Interviewer: The target is dipicolinate synthase subunit B, from Bacillota.
Target sequence: MKNKHILFGICGSFCNHQAILKQLKKLCMDNDVQVIVSENVYTCDTRFFKHDEFLKTLETISTHKVWHTIIEAEAIGPSNQQDIMVIAPMSATVAAKLANGIYDHPITLAAKAMLRNGKNIVFGIATNDGLGISGVNIMKLLSFKQFYAIPFRQDAPFQKERSVVAKWELLEESLDQALINKQLQPLLLGSKQ
Starting binder sequence: GEEIILSNFSVFVAESEEDGEEIYLAFARYNGKVYDFEFPAADGLSKDEIFEEVKEAIRELNQ

Predicted structure:
Amino acid sequence: MKNKHILFGICGSFCNHQAILKQLKKLCMDNDVQVIVSENVYTCDTRFFKHDEFLKTLETISTHKVWHTIIEAEAIGPSNQQDIMVIAPMSATVAAKLANGIYDHPITLAAKAMLRNGKNIVFGIATNDGLGISGVNIMKLLSFKQFYAIPFRQDAPFQKERSVVAKWELLEESLDQALINKQLQPLLLGSKQ
Amino acid sequence: GEEIILSNFSVFVAESEEDGEEIYLAFARYNGKVYDFEFPAADGLSKDEIFEEVKEAIRELNQ
Repeated sequence: MKNKHILFGICGSFCNHQAILKQLKKLCMDNDVQVIVSENVYTCDTRFFKHDEFLKTLETISTHKVWHTIIEAEAIGPSNQQDIMVIAPMSATVAAKLANGIYDHPITLAAKAMLRNGKNIVFGIATNDGLGISGVNIMKLLSFKQFYAIPFRQDAPFQKERSVVAKWELLEESLDQALINKQLQPLLLGSKQ
Repeated sequence: GEEIILSNFSVFVAESEEDGEEIYLAFARYNGKVYDFEFPAADGLSKDEIFEEVKEAIRELNQ
């Protein structure tokens, strides 16, 4: 895809961030990408994750300041500047909120604005309970017009039997298909390997 | 060589997808292009040393 305005939402699945940065860089080569992040990504530090270094990396790649506020998300609707949204990774919490029409978070409010403007949303799930209670919300999202998934698989079927993760390398192709109202197939992949 | 002036530079700690080892991911913008580099954390490079390595690598890529 080329010359699109992409809204890129990032939730706090910290082990996926290397793969997400690779995909973000690839998209930014030919497109205008605005990043919006969850509260955890904006404020949380761990032993191996420093939020300000990650935010600086996102801004280096995209050339835009990272959005994280309700006020920034509220501007998306009236401006109608975005062609498509991707949420990668999407947390179980954001999936639950979107599946149930709850738009009280910057990423979920941004998604509502995109839906109201008639734009499609691609999501990459990453959660340890994707074949558990979160699976209901994932399947509900797949039943909605305008939602498309990045194909996903069990990442650790013997250690974390309910865990699923999107194949991040398929992110751009998922966006290409969603722009023509199609779900990239096959959606359900074999185990990682 | 000539001094490379980066418009942006960042270093982020991550786990390698291949072996799970700790790596530094460095991103730099130079002349409108984004470059990325990986450094094993075991090499013990500081952020300043990574910055100089990145500038040299970009110089070589633009010869």
Every structure and every binding outcome we discuss comes out of a structure prediction model; none is a laboratory measurement. Each round is judged against the best design so far, the reference. Round one changes the binder at V11->R, in strand 1, and V34->L, in strand 3. What is the binding consequence?

Designer: Enhanced binding, by prediction, so both mutations are carried forward. The starting design has no settled predicted pose, so there are no old contacts to compare. In the new model, binder R11 forms a salt bridge with target E53, and L34 rests against K25, T60 and I61. Leucine's extra greasy bulk probably suits that patch, but the two mutations arrive together and the credit can't be divided.

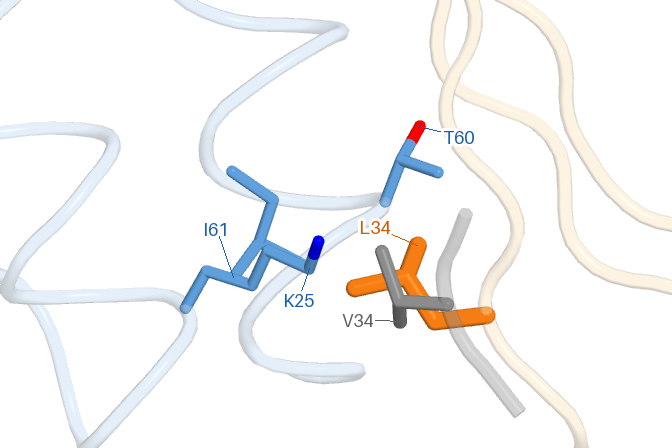
Close-up of V34->L near target residues K25, T60 and I61, with the old side chain in gray, the new one in orange and the target in blue. Each close-up shows one of several predicted models, with close polar atoms joined by dashes; the text follows the consensus of the predictions, so the two can differ.

Interviewer: Next come R11->Q, F12->Q and A14->H in strand 1, with R29->E in strand 2. Gain, loss or neutral?

Designer: A large predicted loss; the reference stays. In the reference, R11 pairs with E53, F12 sits against L21, F49 and T57, A14 lies on Q18, and R29's side chain hydrogen-bonds to the backbone of T60 and I61 while resting on T63. With the mutations, the model finds no dependable placement. Polar glutamine is likely a poor stand-in for F12 beside greasy L21 and F49, though any of the four could be to blame.

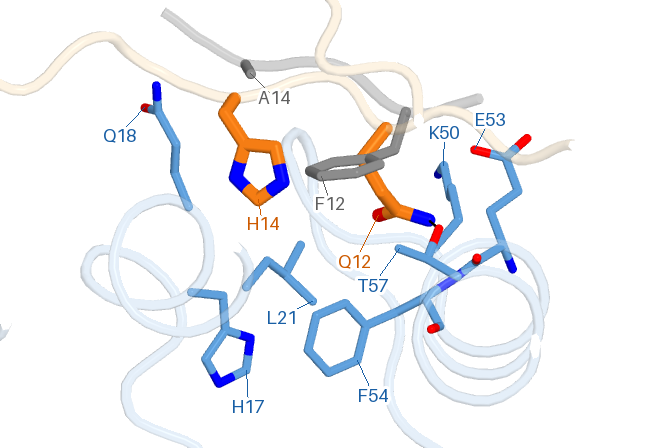
Close-up of F12->Q and A14->H, with target residues including Q18, L21, F54 and T57.

Interviewer: Now A14->L and E15->D, neighbors in strand 1. Do they strengthen the binder's hold on the target?

Designer: No, the predicted binding gets weaker, and neither is kept. A14 loses most of its contact with Q18 on becoming leucine, and residue 15 gives up the hydrogen bond its backbone makes to Q18. The whole binder also settles differently: F12 reaches H17, N8 moves from T60 to E53, and S10 leaves K56 and T57. Leucine may simply be too large beside Q18, but the pair can't be separated.

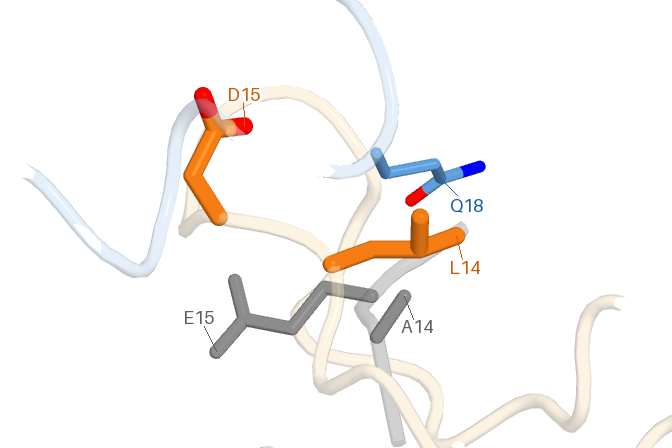
Close-up of A14->L and E15->D beside target Q18, with the old binder laid onto the new pose.

Interviewer: Four strand 1 mutations follow: N8->Q, S10->D, A14->G and E15->K. Is binding strength sacrificed?

Designer: Yes, heavily, according to the prediction, so the reference is unchanged. It has N8 hydrogen-bonded to T60, S10 against K56 and T57 with a hydrogen bond to T57, A14 on Q18, and the backbone of E15 bonded to Q18. None of this survives in a trustworthy pose. An acid at position 10 might look attractive near positively charged K56, so charge alone doesn't account for the result, and the contacts don't single out a culprit.

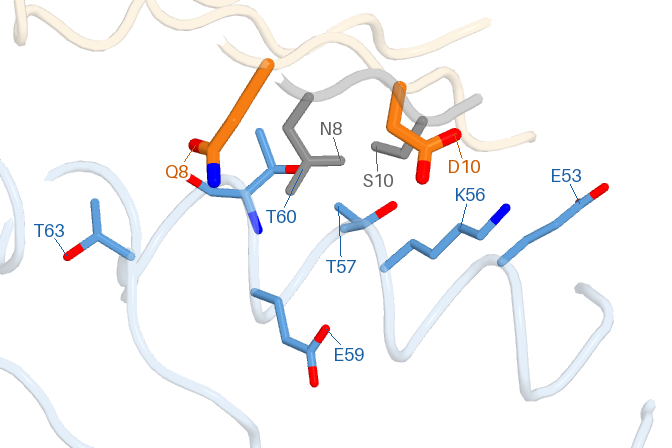
Close-up of N8->Q and S10->D, with target residues including E53, K56, T57 and T60.

Interviewer: True or false: F9->T in strand 1 with L34->M in strand 3 binds less tightly than the reference?

Designer: True, and by a wide margin in the prediction; both are dropped. F9 only grazes T60 in the reference, while L34 lies against K25, T60 and I61. The variant has no reliable pose. Threonine is smaller and more polar than phenylalanine, which may cost the binder useful greasy bulk, but the mutations are not tested apart here.

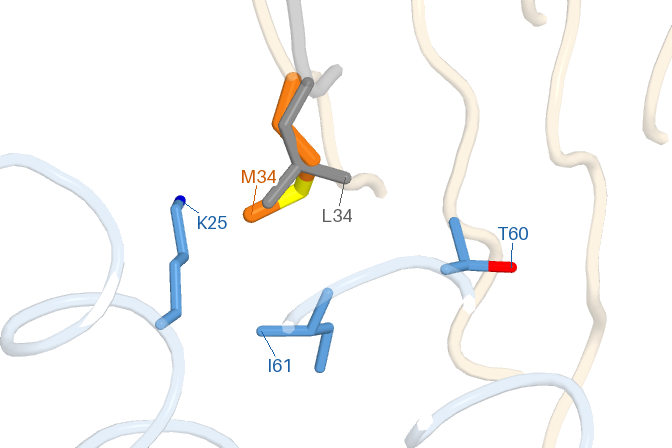
Close-up of L34->M near target residues K25, T60 and I61.

Interviewer: A single mutation now, E15->K in strand 1. What does it do to binding?

Designer: It enhances binding, by prediction, and K15 joins the reference. Being alone, it earns the credit. The hydrogen bond to Q18 remains, because it comes from the binder's backbone rather than the side chain that changes. Elsewhere, F12 trades T57 for F54, and F27 comes to rest on T60. The side chain's charge flips from negative to positive, yet no new charge pairing appears, so the contacts don't fully explain the gain.

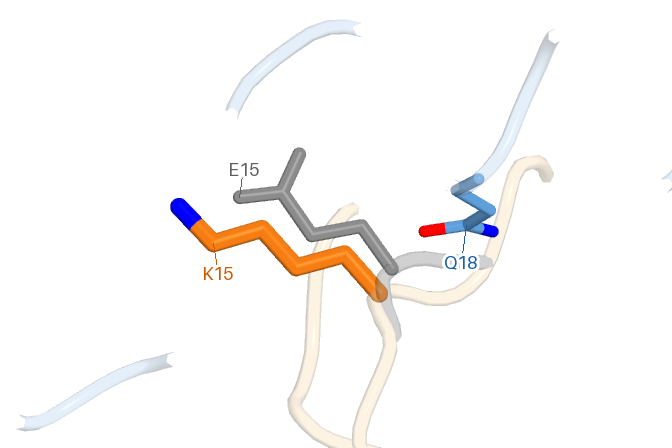
Close-up of E15->K beside target Q18.

Interviewer: How would you label S10->A, R11->V and A14->G in strand 1, together with R29->L in strand 2?

Designer: Neutral: the predicted binding is about the same, and the reference keeps its own residues. A10 still rests on K56 and T57 but lacks serine's hydrogen bond to T57. V11 loses the salt bridge with E53, though its backbone now hydrogen-bonds there. G14 scarcely meets Q18, and L29 keeps T63 but not the backbone bonds to T60 and I61. F12 gains H17 and Q18 and loses F49. Gains and losses may offset each other, so none of the four can be called harmless by itself.

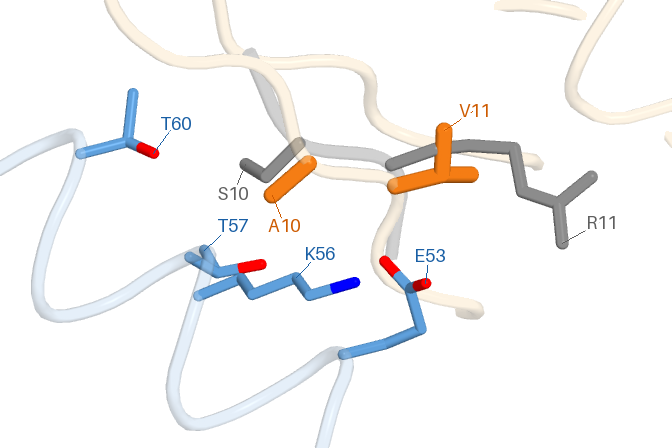
Close-up of S10->A and R11->V, with target residues E53, K56, T57 and T60.

Interviewer: Does N8->F, paired with A14->G, both in strand 1, improve the grip?

Designer: No, the predicted binding is far weaker, and the reference stands. Its N8 rests on T60 and hydrogen-bonds to it, while A14 touches Q18. The variant has no pose worth trusting. Phenylalanine's side chain can't form that hydrogen bond, a plausible reason for the loss, although A14->G changes at the same time.

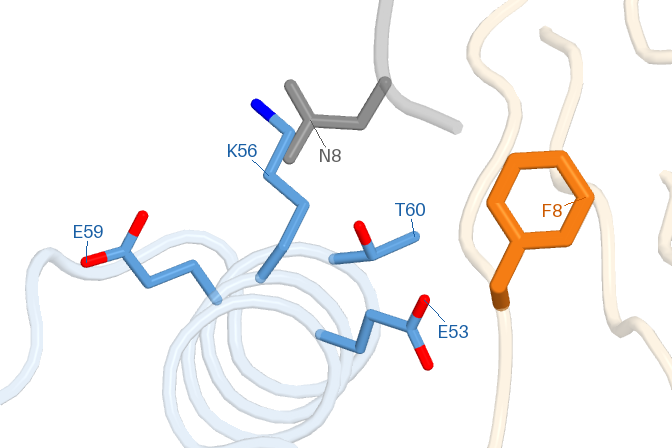
Close-up of N8->F near target residues E53, K56, E59 and T60, with the variant laid onto the earlier design's pose.

Interviewer: Do F12->A in strand 1 and L25->V in strand 2 cost binding strength?

Designer: Yes, a great deal is predicted to be lost, and neither mutation is kept. In the reference, F12 sits among L21, F49 and F54, and L25 lies on Q18. Both replacements are smaller, and the model no longer settles on a pose. Lost greasy bulk is the likely reason, most obviously at F12, but the pair leaves the shares unknown.

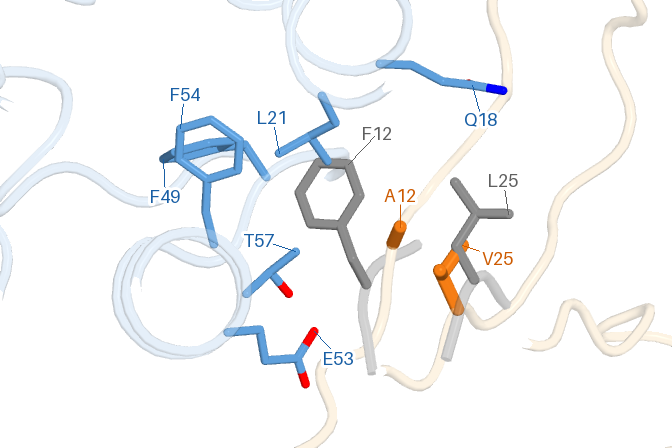
Close-up of F12->A and L25->V, with target residues including Q18, L21, F49 and F54, and the variant laid onto the earlier design's pose.

Interviewer: Then A28->S alone, in strand 2. True or false: it binds less tightly?

Designer: True; the prediction is much weaker binding, so A28 stays. This one is isolated, so the loss belongs to it. What it doesn't have is a clear explanation: A28 only brushes T60, and the variant has no firm pose to compare. Serine is slightly larger and more polar than alanine, but the contacts don't show why that should matter so much.

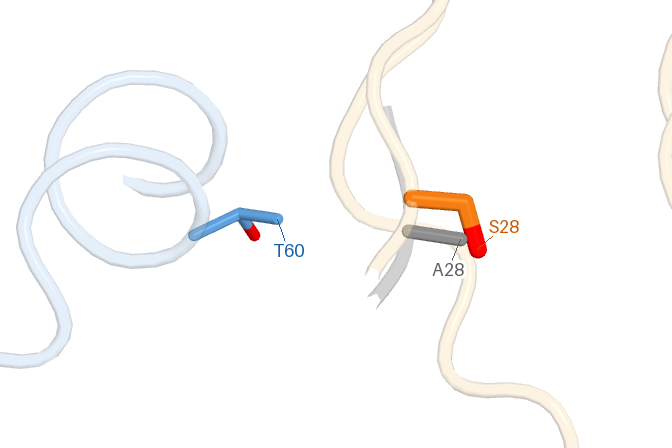
Close-up of A28->S beside target T60.

Interviewer: Summarize N8->P and F12->Y, both in strand 1.

Designer: Sharply reduced binding, as predicted, and the reference is unchanged. Here the model does give a pose, but a displaced one. P8 moves from T60 to E53 and K56, with its backbone hydrogen-bonded to T57. Y12 leaves L21 and F54 for H17, Q18 and F48, keeping F49, and S10 loses K56 and T57. Tyrosine is still aromatic but adds a polar hydroxyl, which may fit the greasy site less well. Proline could equally be the cause.

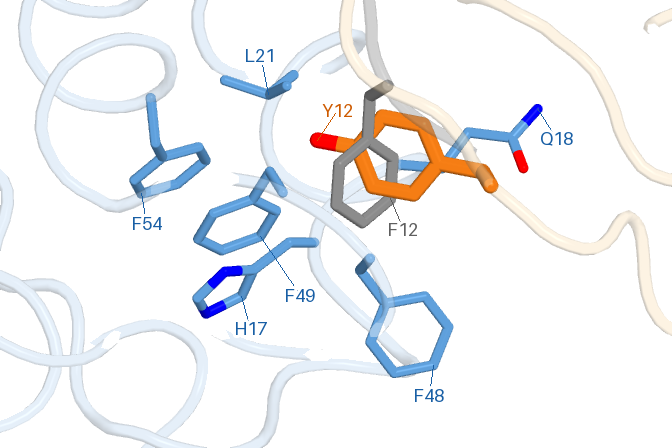
Close-up of F12->Y, with target residues including H17, L21, F49 and F54, and the old binder laid onto the new pose.

Interviewer: And F9->L in strand 1 with A28->S in strand 2: gain, loss or neutral?

Designer: Loss, and a large one in the prediction; neither is adopted. The changed residues barely differ in contact: L9 still grazes K56 but not T60, and S28 brushes T60 as A28 does. The visible damage is elsewhere, where N8 loses its hydrogen bond to T60 and R11 its salt bridge with E53. A28->S is already predicted to be harmful alone, so this round says little about F9->L.

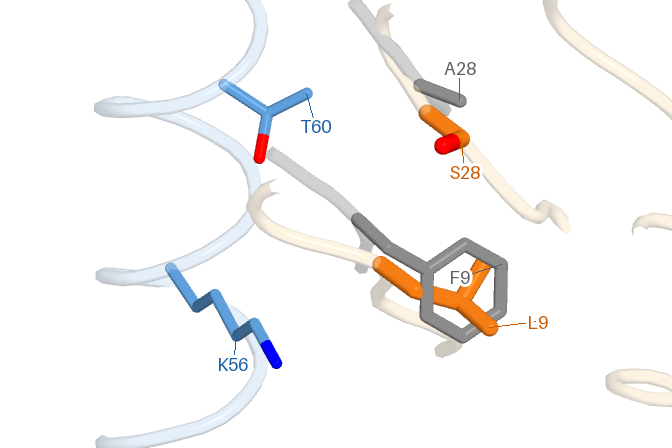
Close-up of F9->L and A28->S near target residues K56 and T60.

Interviewer: Do N8->R and A14->G, in strand 1, tighten the binder's hold?

Designer: Yes, the predicted binding is stronger, and both enter the reference. N8 touches and hydrogen-bonds to T60. R8 still rests on T60 but also reaches T63, where its side chain hydrogen-bonds to the backbone. G14 hardly meets Q18, though F12 now does. Arginine's longer polar side chain probably helps, but A14->G may contribute too. One drawback is that binder K47 sits near target K56, like charge by like charge.

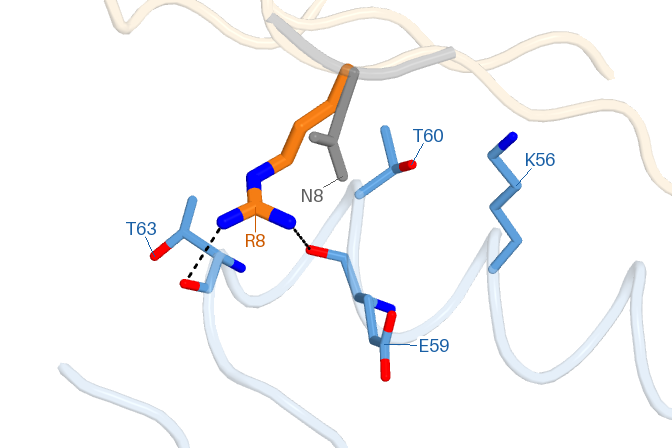
Close-up of N8->R near target residues K56, E59, T60 and T63.

Interviewer: Is strength given up with V13->I in strand 1 and L34->M in strand 3?

Designer: Yes, the prediction is plainly weaker, and the reference holds. V13 just grazes E53; I13 grazes F48 as well, so little changes there. L34 lies on K25 and I61, whereas M34 keeps only K25. Losing greasy contact with I61 is a reasonable suspect, with the caveat that the two mutations come as a pair.

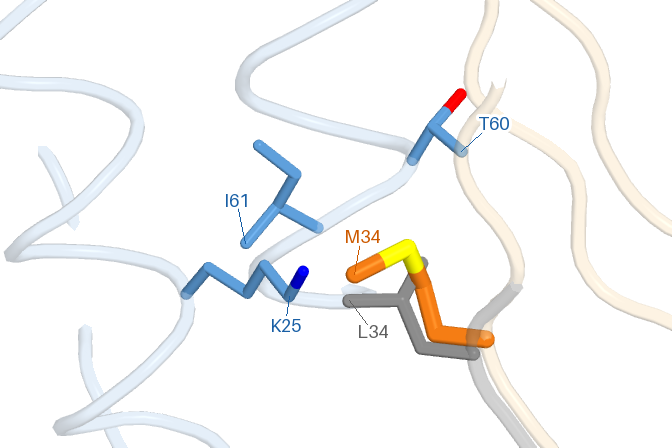
Close-up of L34->M near target residues K25, T60 and I61.

Interviewer: Four more: R11->V and V13->P in strand 1, E22->P in strand 2, and K47->E in helix 1. True or false: this binds less tightly than the reference?

Designer: False; it is predicted to bind more tightly, and all four are carried forward. V11 gives up the salt bridge and only skims E53 and T57. P13 gains a place against F49, and F12 now touches E53 too. Position 22 has no steady target contact before or after. E47 replaces a positive charge near K56 with a negative one, so relief of repulsion is a fair guess, but the group shares the credit.

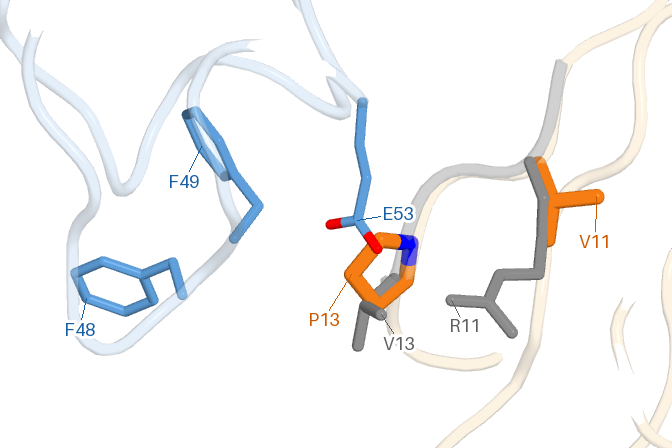
Close-up of R11->V and V13->P, with target residues F48, F49 and E53.

Interviewer: What follows from R8->N and S10->E in strand 1, plus A28->L and R29->I in strand 2?

Designer: Severely reduced binding, by prediction, so none is kept. The reference has R8 on T60 and T63, S10 on K56 and T57, A28 brushing T60, and R29 hydrogen-bonded to the backbone of T60 and I61. The variant has no dependable pose. Isoleucine can't replace arginine's side-chain hydrogen bonds, which may contribute, but four simultaneous mutations hide the main cause.

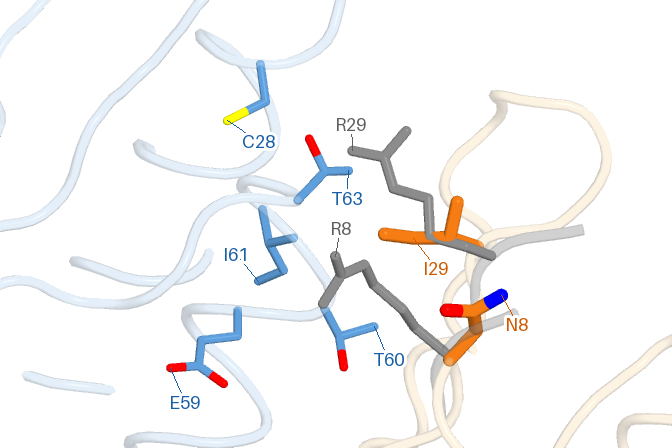
Close-up of R8->N and R29->I, with target residues including T60, I61 and T63, and the variant laid onto the earlier design's pose.

Interviewer: How do you label V11->N in strand 1 with D36->W in strand 3?

Designer: Loss, again large in the prediction, and the reference remains. D36 rests on K25 and forms a salt bridge with it; V11 only skims E53 and T57. No firm pose remains. Tryptophan has no negative charge to pair with K25, a likely part of the problem, though V11->N can't be excluded.

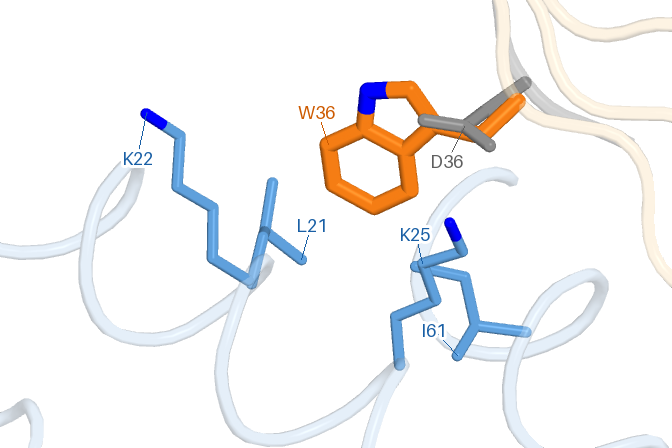
Close-up of D36->W near target residues L21, K22, K25 and I61.

Interviewer: Which design is the overall best?

Designer: The one from the round with R11->V, V13->P, E22->P and K47->E. It is predicted to bind far better than the start, with a confident modelled interface.
Final binder sequence: GEEIILSRFSVFPGKSEEDGEPIYLAFARYNGKLYDFEFPAADGLSEDEIFEEVKEAIRELNQ

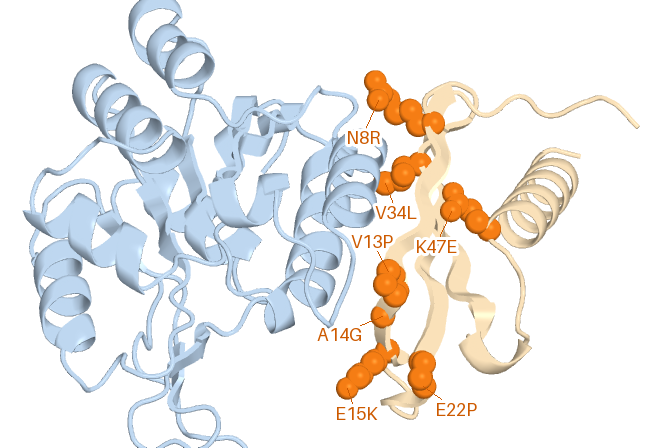
The whole final complex, with the target in pale blue, the binder in pale orange and the side chains that differ from the start as orange spheres.

Interviewer: So what does this target want from a binder?

Designer: The predictions favor a greasy core with polar anchors around it. F12 is central, sitting among L21, F49, E53 and F54; glutamine, alanine and tyrosine there all appear in losing rounds, though always with other mutations. L34 covers K25 and I61, and methionine loses in both of its pairings. L25 on Q18 and F27 on T57 and I61 complete the greasy surface.

Around that core, position 8 seems to want a long polar side chain such as arginine, reaching T60 and T63. R29 hydrogen-bonds to the backbone of T60 and I61, but leucine appears in a neutral group, so arginine looks useful rather than proven essential. S10 suits K56 and T57; alanine is tolerated in that same group, while both acids fall in losing ones. D36 pairs with K25, and E17 with K22, so negative charge fits there.

Position 11 doesn't need a charge: valine replaces arginine in a neutral round and a winning one. Position 14 favors something small, since glycine is in the best design while leucine and histidine appear only in losses. K15 is a predicted gain by itself, and its backbone holds Q18.

What to avoid is clearest at A28, where serine alone is predicted to be very costly. Beyond that, the predictions advise against shrinking or polarizing F12, and against placing positive charge near K56.